# Shaping an antibody against phosphoribosylpyrophosphate synthetase

The target is phosphoribosylpyrophosphate synthetase from Salibacter.

Target sequence: MSNNQYNTLVEAIKELNNRGYKDELKIYDDLTVEDNNTRINSDDLQIDEHHRFEGMTNPADMSVLYAISKQNKKLGVVVDTYNPKEETAVSKLIQKLEEK

Starting antibody Fv, with each chain numbered sequentially: VH: QVQLVQSGGGVVQPGRSLKLSCLASGYNIRILTMNWVKQRPGRGLEWIGRIELRDDTLHYNQDFKDRFTISRDKSKNTLYLQMNSLRPEDTAVYYCARGLDGAILDWGQGTLVTVSS VL: DIQMTQSPSTLSASVGDRVTITCKASENINRVLSWYQQKPGKAPKLLIYGASYLDTGVPSRFSGSGSGTDFTLTISSLQPDDFATYYCGQDYNNRVTFGQGTKVEVK

Modelled complex:
């Protein structure tokens, strides 16, 4: 569910953390994420909300925060910066979760 | 609980080197920057530089670029400041600080470095 | 480098006073201006970012305004906890610079 309820990236980062999305998720090439030394398959994950922001100094520096959970357990965030050099695992995970 | 816990300070003689550490516990998102800021006793704030967590891109204040090096150990979530050829004017409290989108969000407790004979 | 000039350097005030601190940038920084509070022996604390957004937990008596080169921090009714040194800082060009600070002290 798109939320887009925060005015700034700074606010979103802090409020998501306070709401239980404590950390950025470590994503592996097989599209599993780590939780307390346990791997969780992408099939068990869901996007609870997402928030999109342009950079304050450069509007082309866009970021999307995705709040991720497993069966009502809040796990953390995934950040997509749309940098083609960086995050193929991030993009693949998000694409897979959005197709559900 | 987001915390920046600093270590590595002390008293050193001029010309020597010192490496400061900053452990970043809690929320570490790759769009953050990690910064070092100097404050001489009774003086204002002076930015030393930063590392972007996304790709380790470094930005330095030119006044520090030739003697100070910023690095990090991703596996330990630890930021470092290597200070070489120390001078008496380097006597200061050094802060590590987390930045995002044009603002410095939170600061470590500060590490005192004293450079004296 | 973008130089940040604060006024005044020192300000004497009483509890209940309206306090205004100004910060002038040597070139346009849009709205990429933050205000920090620092008490003796403590690290700085973010108050305001993006010229006017209050950080979480900052009392509403603090407000910020401005854009371009001229910025203002206002404390609408000074409280005992507000005696401190205040710094503006900009991060428009990946070369962070701070104002020299404004010490707000008991009149």
């Amino acid at each position: 569910m798109s939320n887009n309820q925060y005015n700034t990236l700074v606010e979103a980062i802090k409020e998501l953390n306070n709401r239980g999305y404590k950390d950025e998720l470590k994503i592996y090439d097989d599209l599993t994420v780590e939780d307390n030394n346990t791997r969780i398959n992408s099939d068990d994950l869901q996007i609870d909300e997402h928030h999109r922001f342009e950079g304050m100094t450069n509007p082309a520096d866009m970021s999307v925060l995705y709040a991720i959970s497993k069966q009502n357990k809040k796990l953390g965030v995934v950040v997509d910066t749309y940098n083609p050099k960086e995050e193929t695992a991030v993009s693949k995970l998000i694409q897979k979760l959005e197709e559900k | 609980q987001v915390q920046l816990v600093q270590s590595g300070g002390g008293v050193v003689q001029p010309g020597r080197s010192l490496k400061l550490s900053c452990l970043a516990s809690g929320y570490n998102i790759r769009i953050l920057t990690m910064n070092w800021v100097k404050q001489r006793p009774g003086r204002g704030l002076e930015w030393i530089g930063r590392i972007e967590l996304r790709d380790d891109t470094l930005h330095y204040n030119q006044d520090f670029k030739d003697r100070f090096t910023i690095s990090r150990d991703k596996s330990k979530n630890t930021l470092y400041l290597q200070m070489n050829s120390l001078r008496p004017e380097d006597t200061a409290v050094y802060y590590c600080a987390r930045g995002l989108d044009g603002a410095i969000l939170d600061w470590g407790q500060g590490t005192l470095v004293t450079v004296s004979s | 480098d973008i130089q940040m000039t604060q006024s005044p350097s020192t300000l004497s005030a009483s509890v209940g006073d309206r306090v205004t601190i100004t910060c002038k940038a040597s070139e346009n920084i849009n709205r990429v201006l933050s205000w920090y509070q620092q008490k003796p022996g403590k690290a700085p604390k973010l108050l305001i970012y993006g010229a006017s957004y209050l950080d979480t937990g900052v009392p509403s008596r603090f407000s910020g305004s401005g854009s371009g080169t001229d910025f203002t921090l206002t404390i609408s009714s000074l409280q005992p906890d507000d005696f401190a040194t205040y710094y503006c800082g900009q991060d428009y060009n990946n070369r962070v610079t701070f104002g020299q600070g404004t010490k707000v002290e008991v009149k």

All structures and binding outcomes here are computed predictions, untested by experiment.

Step 1. Two heavy-chain substitutions come together: isoleucine 29 to threonine and arginine 54 to glutamate. Ile29, in CDR-H1, rests against target Ile13, Glu24, Val77 and Val79, while Arg54, in CDR-H2, forms a salt bridge with target Glu86. The pair is predicted to be advantageous and becomes the baseline. Thr29 keeps only the Glu24 contact, and Glu54 grazes target Thr81. Heavy Arg30 loses a salt bridge to target Glu87, but heavy Asn28 gains a backbone hydrogen bond with target Glu24, and heavy Asp55 no longer sits near the like-charged Glu86. These shifts may outweigh the losses.

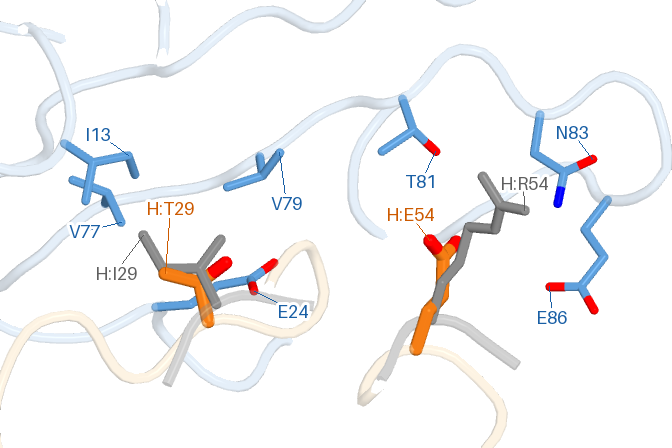
Heavy isoleucine 29 to threonine and arginine 54 to glutamate, with old side chains gray, new ones orange, and target residues including Ile13, Glu24 and Glu86 blue. The close-ups each come from a single predicted structure, whose polar contacts are dashed; some don't hold up in repeat predictions, and the text doesn't count them.

Step 2. Heavy tyrosine 27 to asparagine is paired with light tyrosine 49 to proline. Heavy Tyr27 lies along target helix residues Ile13, Lys14 and Asn17. Light Tyr49, a framework residue, hydrogen-bonds to target Thr8 and touches Val10. By the model, this design is far less likely to bind. No reliable pose emerges, perhaps because neither small replacement can cover the surface that an aromatic ring does.

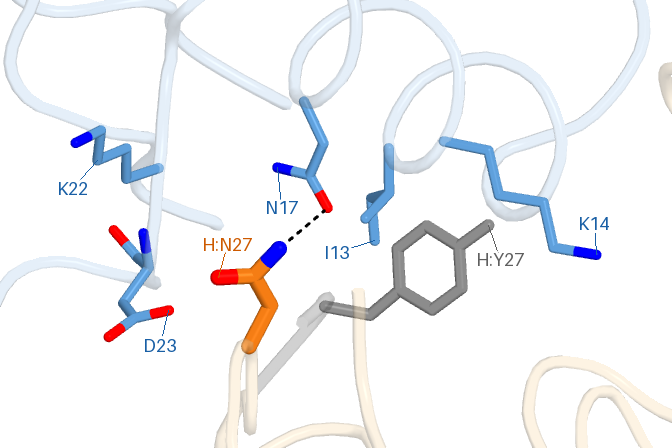
Heavy tyrosine 27 to asparagine, beside target Ile13, Lys14 and Asn17.

Step 3. The only substitution is heavy asparagine 28 to threonine. Asn28 leans on target Asp23 and makes backbone hydrogen bonds with it and Glu24. The change is predicted to be very damaging. Thr28 retains just the Glu24 bond, suggesting that in this baseline a branched side chain fits poorly beside Asp23.

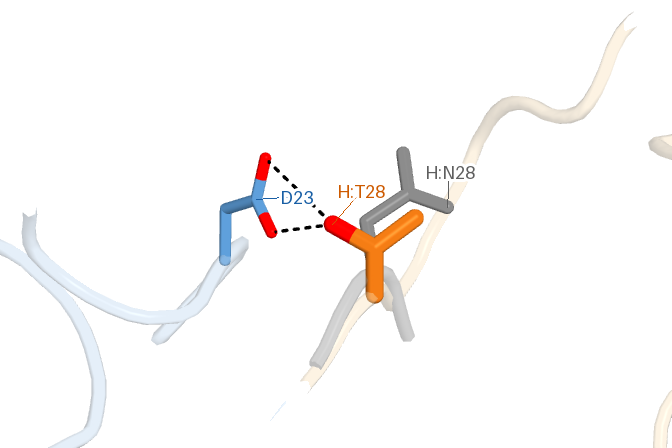
Heavy asparagine 28 to threonine, next to target Asp23.

Step 4. In CDR-H3, heavy aspartate 101 to glutamine accompanies heavy leucine 105 to tyrosine. Asp101 touches target Met56 and hydrogen-bonds to its backbone, while Leu105 meets target Val10 and Lys14. Modelled binding becomes much less likely, and the antibody cannot be placed with confidence. A longer side chain may misplace the hydrogen bond, or the ring may crowd the helix.

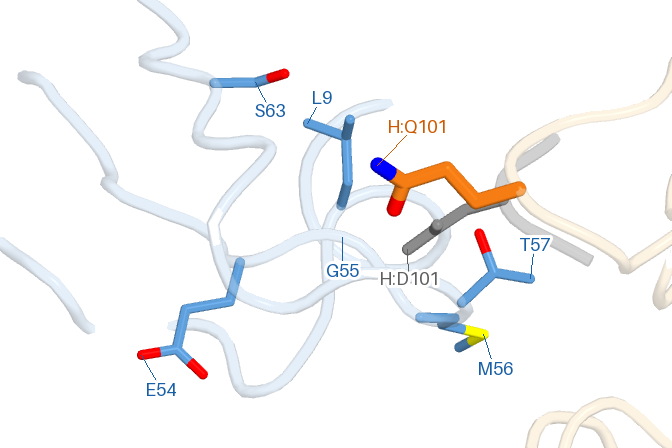
Heavy aspartate 101 to glutamine, near target Gly55, Met56 and Thr57.

Step 5. This step combines heavy tyrosine 27 to tryptophan, light threonine 56 to arginine and light aspartate 91 to serine. Tyr27 covers target Ile13, Lys14 and Asn17, Thr56 hydrogen-bonds to target Glu15, and Asp91 brushes target Thr57. The set is predicted to be damaging. Arg56 makes a salt bridge with Glu15 and a hydrogen bond to target Asn18, and Ser91 remains marginal. Trp27 trades Lys14 for a backbone bond to target Asp23, while heavy Asn28 and Arg30 lose some packing. Disturbing CDR-H1 may cost more than the new bonds return.

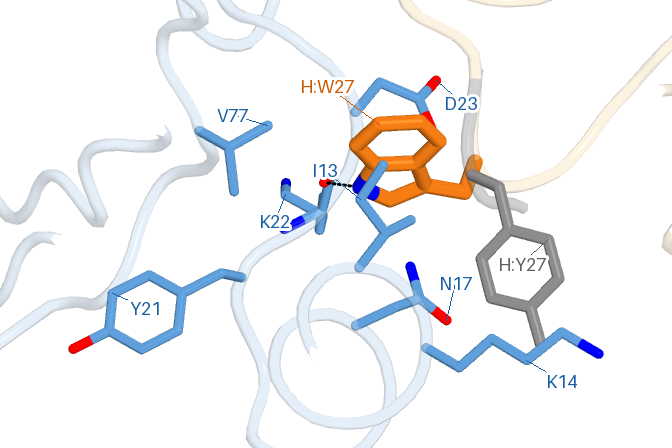
Heavy tyrosine 27 to tryptophan, with target Ile13, Lys14, Asn17 and Asp23.

Step 6. The heavy chain takes glycine 26 to leucine, tyrosine 27 to aspartate and aspartate 101 to glutamate. Gly26 only skims target Asp23, Tyr27 lies on the target helix, and Asp101 holds the backbone of target Met56. The model finds binding far less likely and gives no dependable pose. One plausible cause is that Asp27 removes an aromatic surface while bringing negative charge near Asp23.

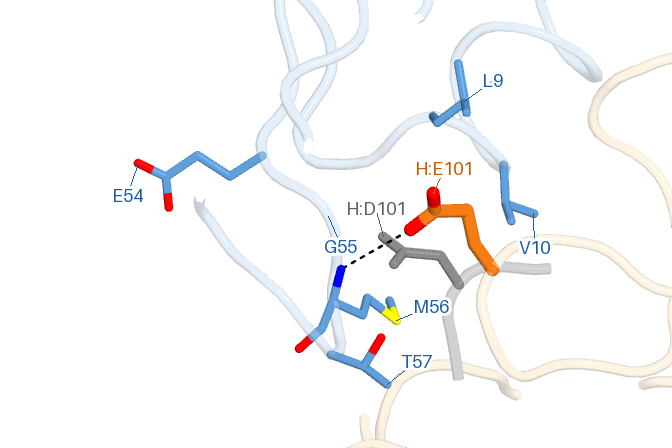
Heavy aspartate 101 to glutamate, near target Glu54, Gly55 and Met56.

Step 7. Heavy glycine 26 to tyrosine joins light glycine 50 to leucine and light aspartate 91 to glutamate. The old residues have only glancing contact with target Asp23, Met56 and Thr57, respectively. Together the substitutions are predicted to be strongly damaging. Leu50 settles against Met56, but Tyr26 stays peripheral and Glu91 finds no lasting partner. Heavy Asn28 loses its packing against Asp23 and its bond to target Glu24, so the added bulk may displace CDR-H1.

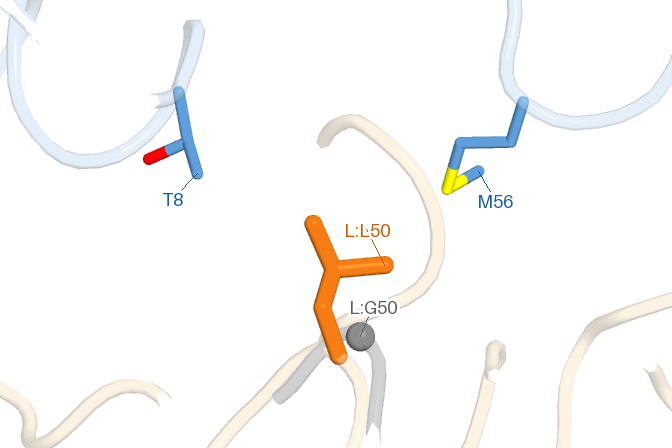
Light glycine 50 to leucine, beside target Thr8 and Met56.

Step 8. Heavy asparagine 28 to threonine is combined with light valine 32 to alanine. Asn28 engages target Asp23 and Glu24, and Val32, in CDR-L1, rests on target Met56. The result is much less likely to bind, by the model. Both new residues hardly reach the target. Light Asn30 gains a hydrogen bond to the backbone of target Thr57, but heavy Arg30 and Leu100 let go of target Val79 and Ile13, suggesting a looser heavy-chain fit.

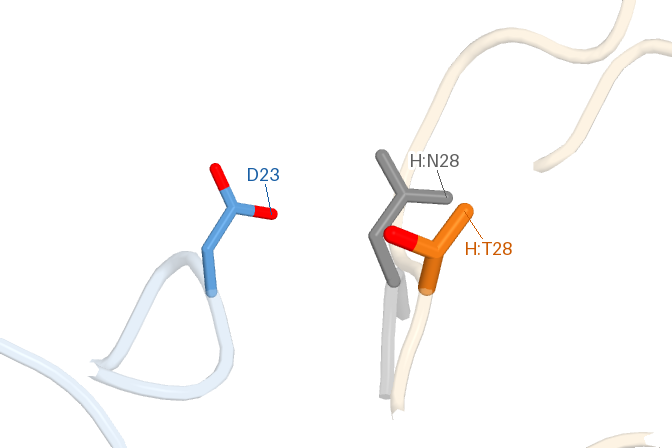
Heavy asparagine 28 to threonine, shown with target Asp23.

Step 9. The substitutions are heavy leucine 105 to tyrosine, light tyrosine 49 to asparagine and light glycine 50 to tryptophan. Leu105 and Tyr49 both touch target Val10, and Gly50 sits at the edge of target Met56. The predicted effect is severely damaging, with no trustworthy pose. The packing around Val10 may not survive losing one ring and receiving others in different places.

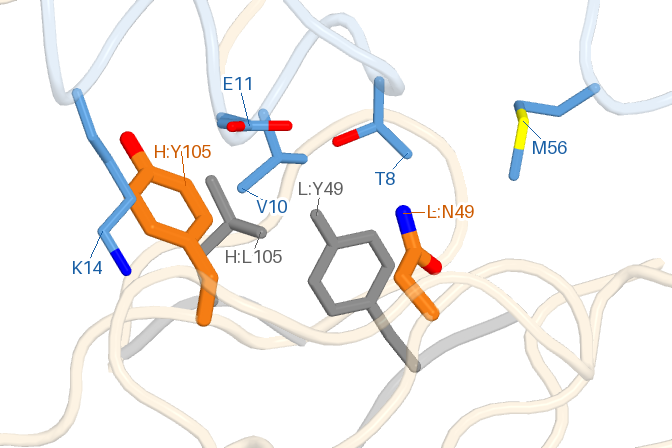
Light tyrosine 49 to asparagine and heavy leucine 105 to tyrosine, around target Thr8, Val10 and Lys14.

Step 10. Heavy asparagine 28 to histidine alters the residue lying against target Asp23 and bonded to Glu24. By the model, the design is less likely to bind. His28 preserves the backbone hydrogen bonds but loses the packing against Asp23. Threonine loses it too, which suggests that asparagine's fit matters in this baseline.

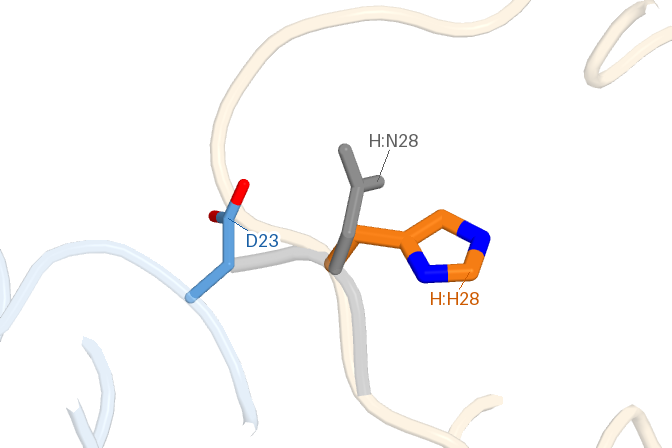
Heavy asparagine 28 to histidine, next to target Asp23.

Step 11. Heavy threonine 29 to tyrosine changes a residue that touches only target Glu24. The substitution is predicted to be advantageous and is carried forward as the baseline. Tyr29 spreads across target Ile13, Asp23, Glu24, Val77 and Val79, recovering the hydrophobic patch that the original isoleucine touched. Covering it probably compensates for heavy Asn28 losing its Asp23 packing and Glu24 bond.

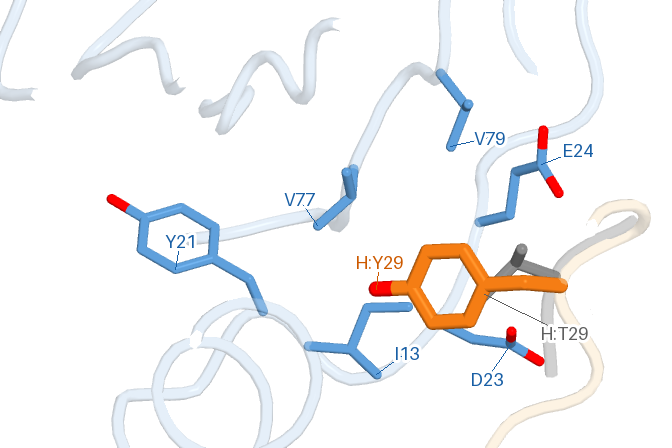
Heavy threonine 29 to tyrosine, among target Ile13, Asp23, Glu24, Val77 and Val79.

Step 12. Heavy aspartate 101 to phenylalanine comes with light tyrosine 49 to alanine. The old side chains hydrogen-bond to the target's Met56 backbone and Thr8, respectively. Binding is far less likely by the model, which settles on no clear pose. Neither new side chain can form those bonds, a likely part of the cost.

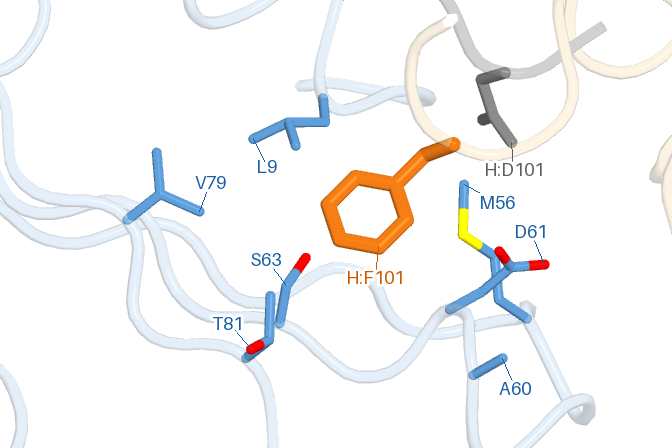
Heavy aspartate 101 to phenylalanine, near target Leu9, Met56 and Ser63.

Step 13. Heavy leucine 100 to isoleucine reshapes a CDR-H3 residue nestled against target Leu9 and Val10. The swap is predicted to be damaging. Ile100 keeps Leu9 but loses Val10. The two side chains are equal in size, so the position of the branch probably decides the fit.

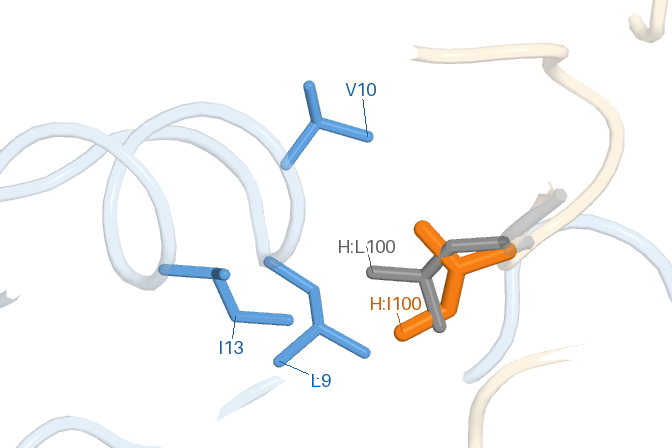
Heavy leucine 100 to isoleucine, with target Leu9, Val10 and Ile13.

Step 14. Heavy isoleucine 31 to tryptophan replaces a CDR-H1 contact with target Leu9 and Val79. The model rates this design much less likely to bind. Trp31 leaves both partners and merely brushes target Ser63 and Thr81, suggesting that the ring is too large for this hydrophobic niche.

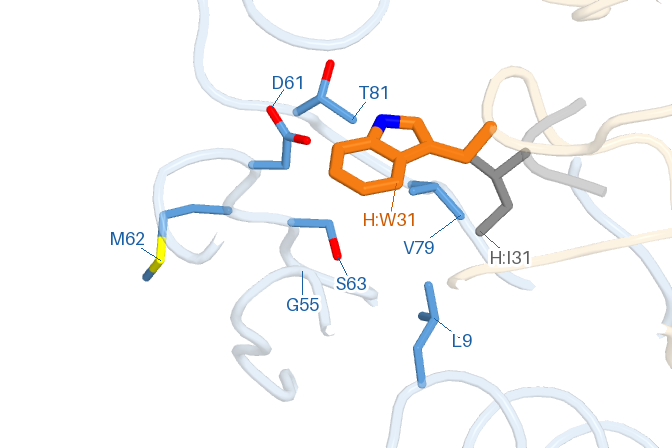
Heavy isoleucine 31 to tryptophan, with target Leu9, Ser63, Val79 and Thr81.

Step 15. This step makes heavy asparagine 28 to threonine, heavy methionine 34 to glutamate and light valine 32 to alanine. Asn28 now has only a backbone bond to target Asp23, Met34 has no stable target contact, and Val32 touches target Met56. The combination is more likely to bind, by the model, and becomes the baseline. Thr28 keeps the backbone bond, Ala32 makes faint contact, and light Asn30 bonds to the backbone of target Thr57. Only heavy Tyr29 and Glu34 distinguish this design from step 8. Tyr29 may make the asparagine dispensable, while any effect of Glu34 is unexplained by target contacts.

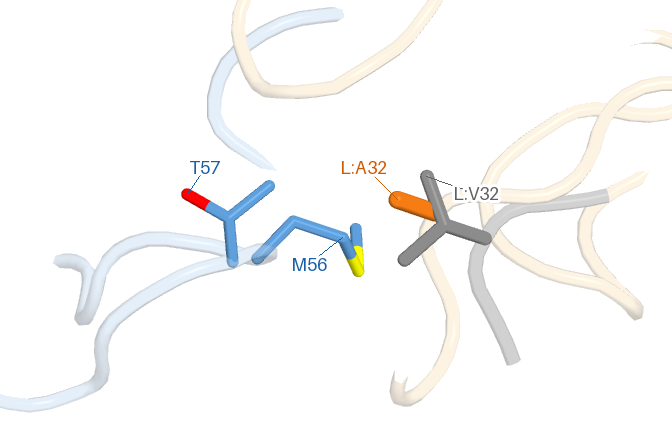
Light valine 32 to alanine, beside target Met56 and Thr57.

Step 16. Heavy arginine 30 to proline is paired with light glycine 50 to leucine. Arg30 holds target Glu24 through packing, a salt bridge and a backbone hydrogen bond, while Gly50 skims target Met56. The pair is predicted to be highly damaging. Pro30 touches target Glu24 and Val79, and Leu50 meets target Thr8 and Met56, but light Asn30 loses its bond to target Thr57. Proline has neither a charge nor a backbone NH, and the added packing probably cannot replace the lost polar bonds.

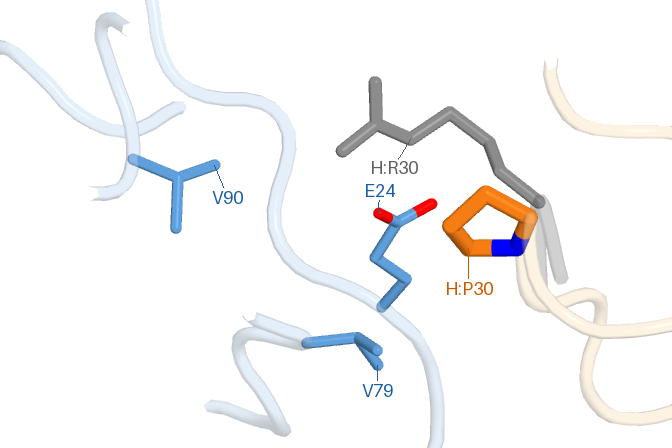
Heavy arginine 30 to proline, near target Glu24, Val79 and Val90.

The best design is the baseline from step 15, which the model finds far more likely to bind than the start, with a confidently predicted interface. It carries heavy Thr28, Tyr29, Glu34 and Glu54, plus light Ala32.

Final sequence: VH: QVQLVQSGGGVVQPGRSLKLSCLASGYTYRILTENWVKQRPGRGLEWIGRIELEDDTLHYNQDFKDRFTISRDKSKNTLYLQMNSLRPEDTAVYYCARGLDGAILDWGQGTLVTVSS VL: DIQMTQSPSTLSASVGDRVTITCKASENINRALSWYQQKPGKAPKLLIYGASYLDTGVPSRFSGSGSGTDFTLTISSLQPDDFATYYCGQDYNNRVTFGQGTKVEVK

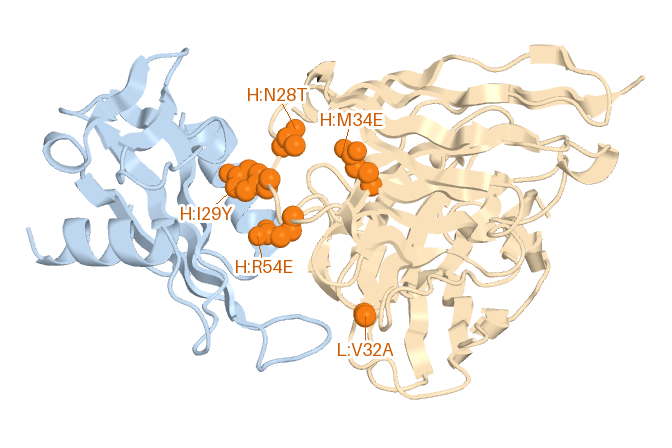
The final complex, with the target pale blue, the binder pale orange, and side chains that differ from the start as orange spheres.

For this target, the predictions favor a CDR-H1 that combines hydrophobic cover with polar bonds. Heavy Tyr27 lies on the target helix, Tyr29 spans target Ile13, Val77 and Val79, and the compact heavy Ile31 fits against target Leu9. The backbone of heavy residue 28 bonds to target Asp23, while the positive heavy Arg30 pairs with target Glu24.

They also favor keeping leucines at heavy 100 and 105 against target Val10, and a short hydrogen-bond acceptor, heavy Asp101, at the backbone of target Met56. Light Tyr49 serves target Thr8, and light Asp55 pairs with target Lys14. Of these preferences, only those at heavy 29, 31 and 100 rest on single substitutions.

The predictions argue against tryptophan at heavy 31, isoleucine at heavy 100, and combinations that strip the interface tyrosines or enlarge the glycines at heavy 26 and light 50. Context matters too: heavy Thr28 is predicted to be very damaging in one baseline, yet belongs to the best design.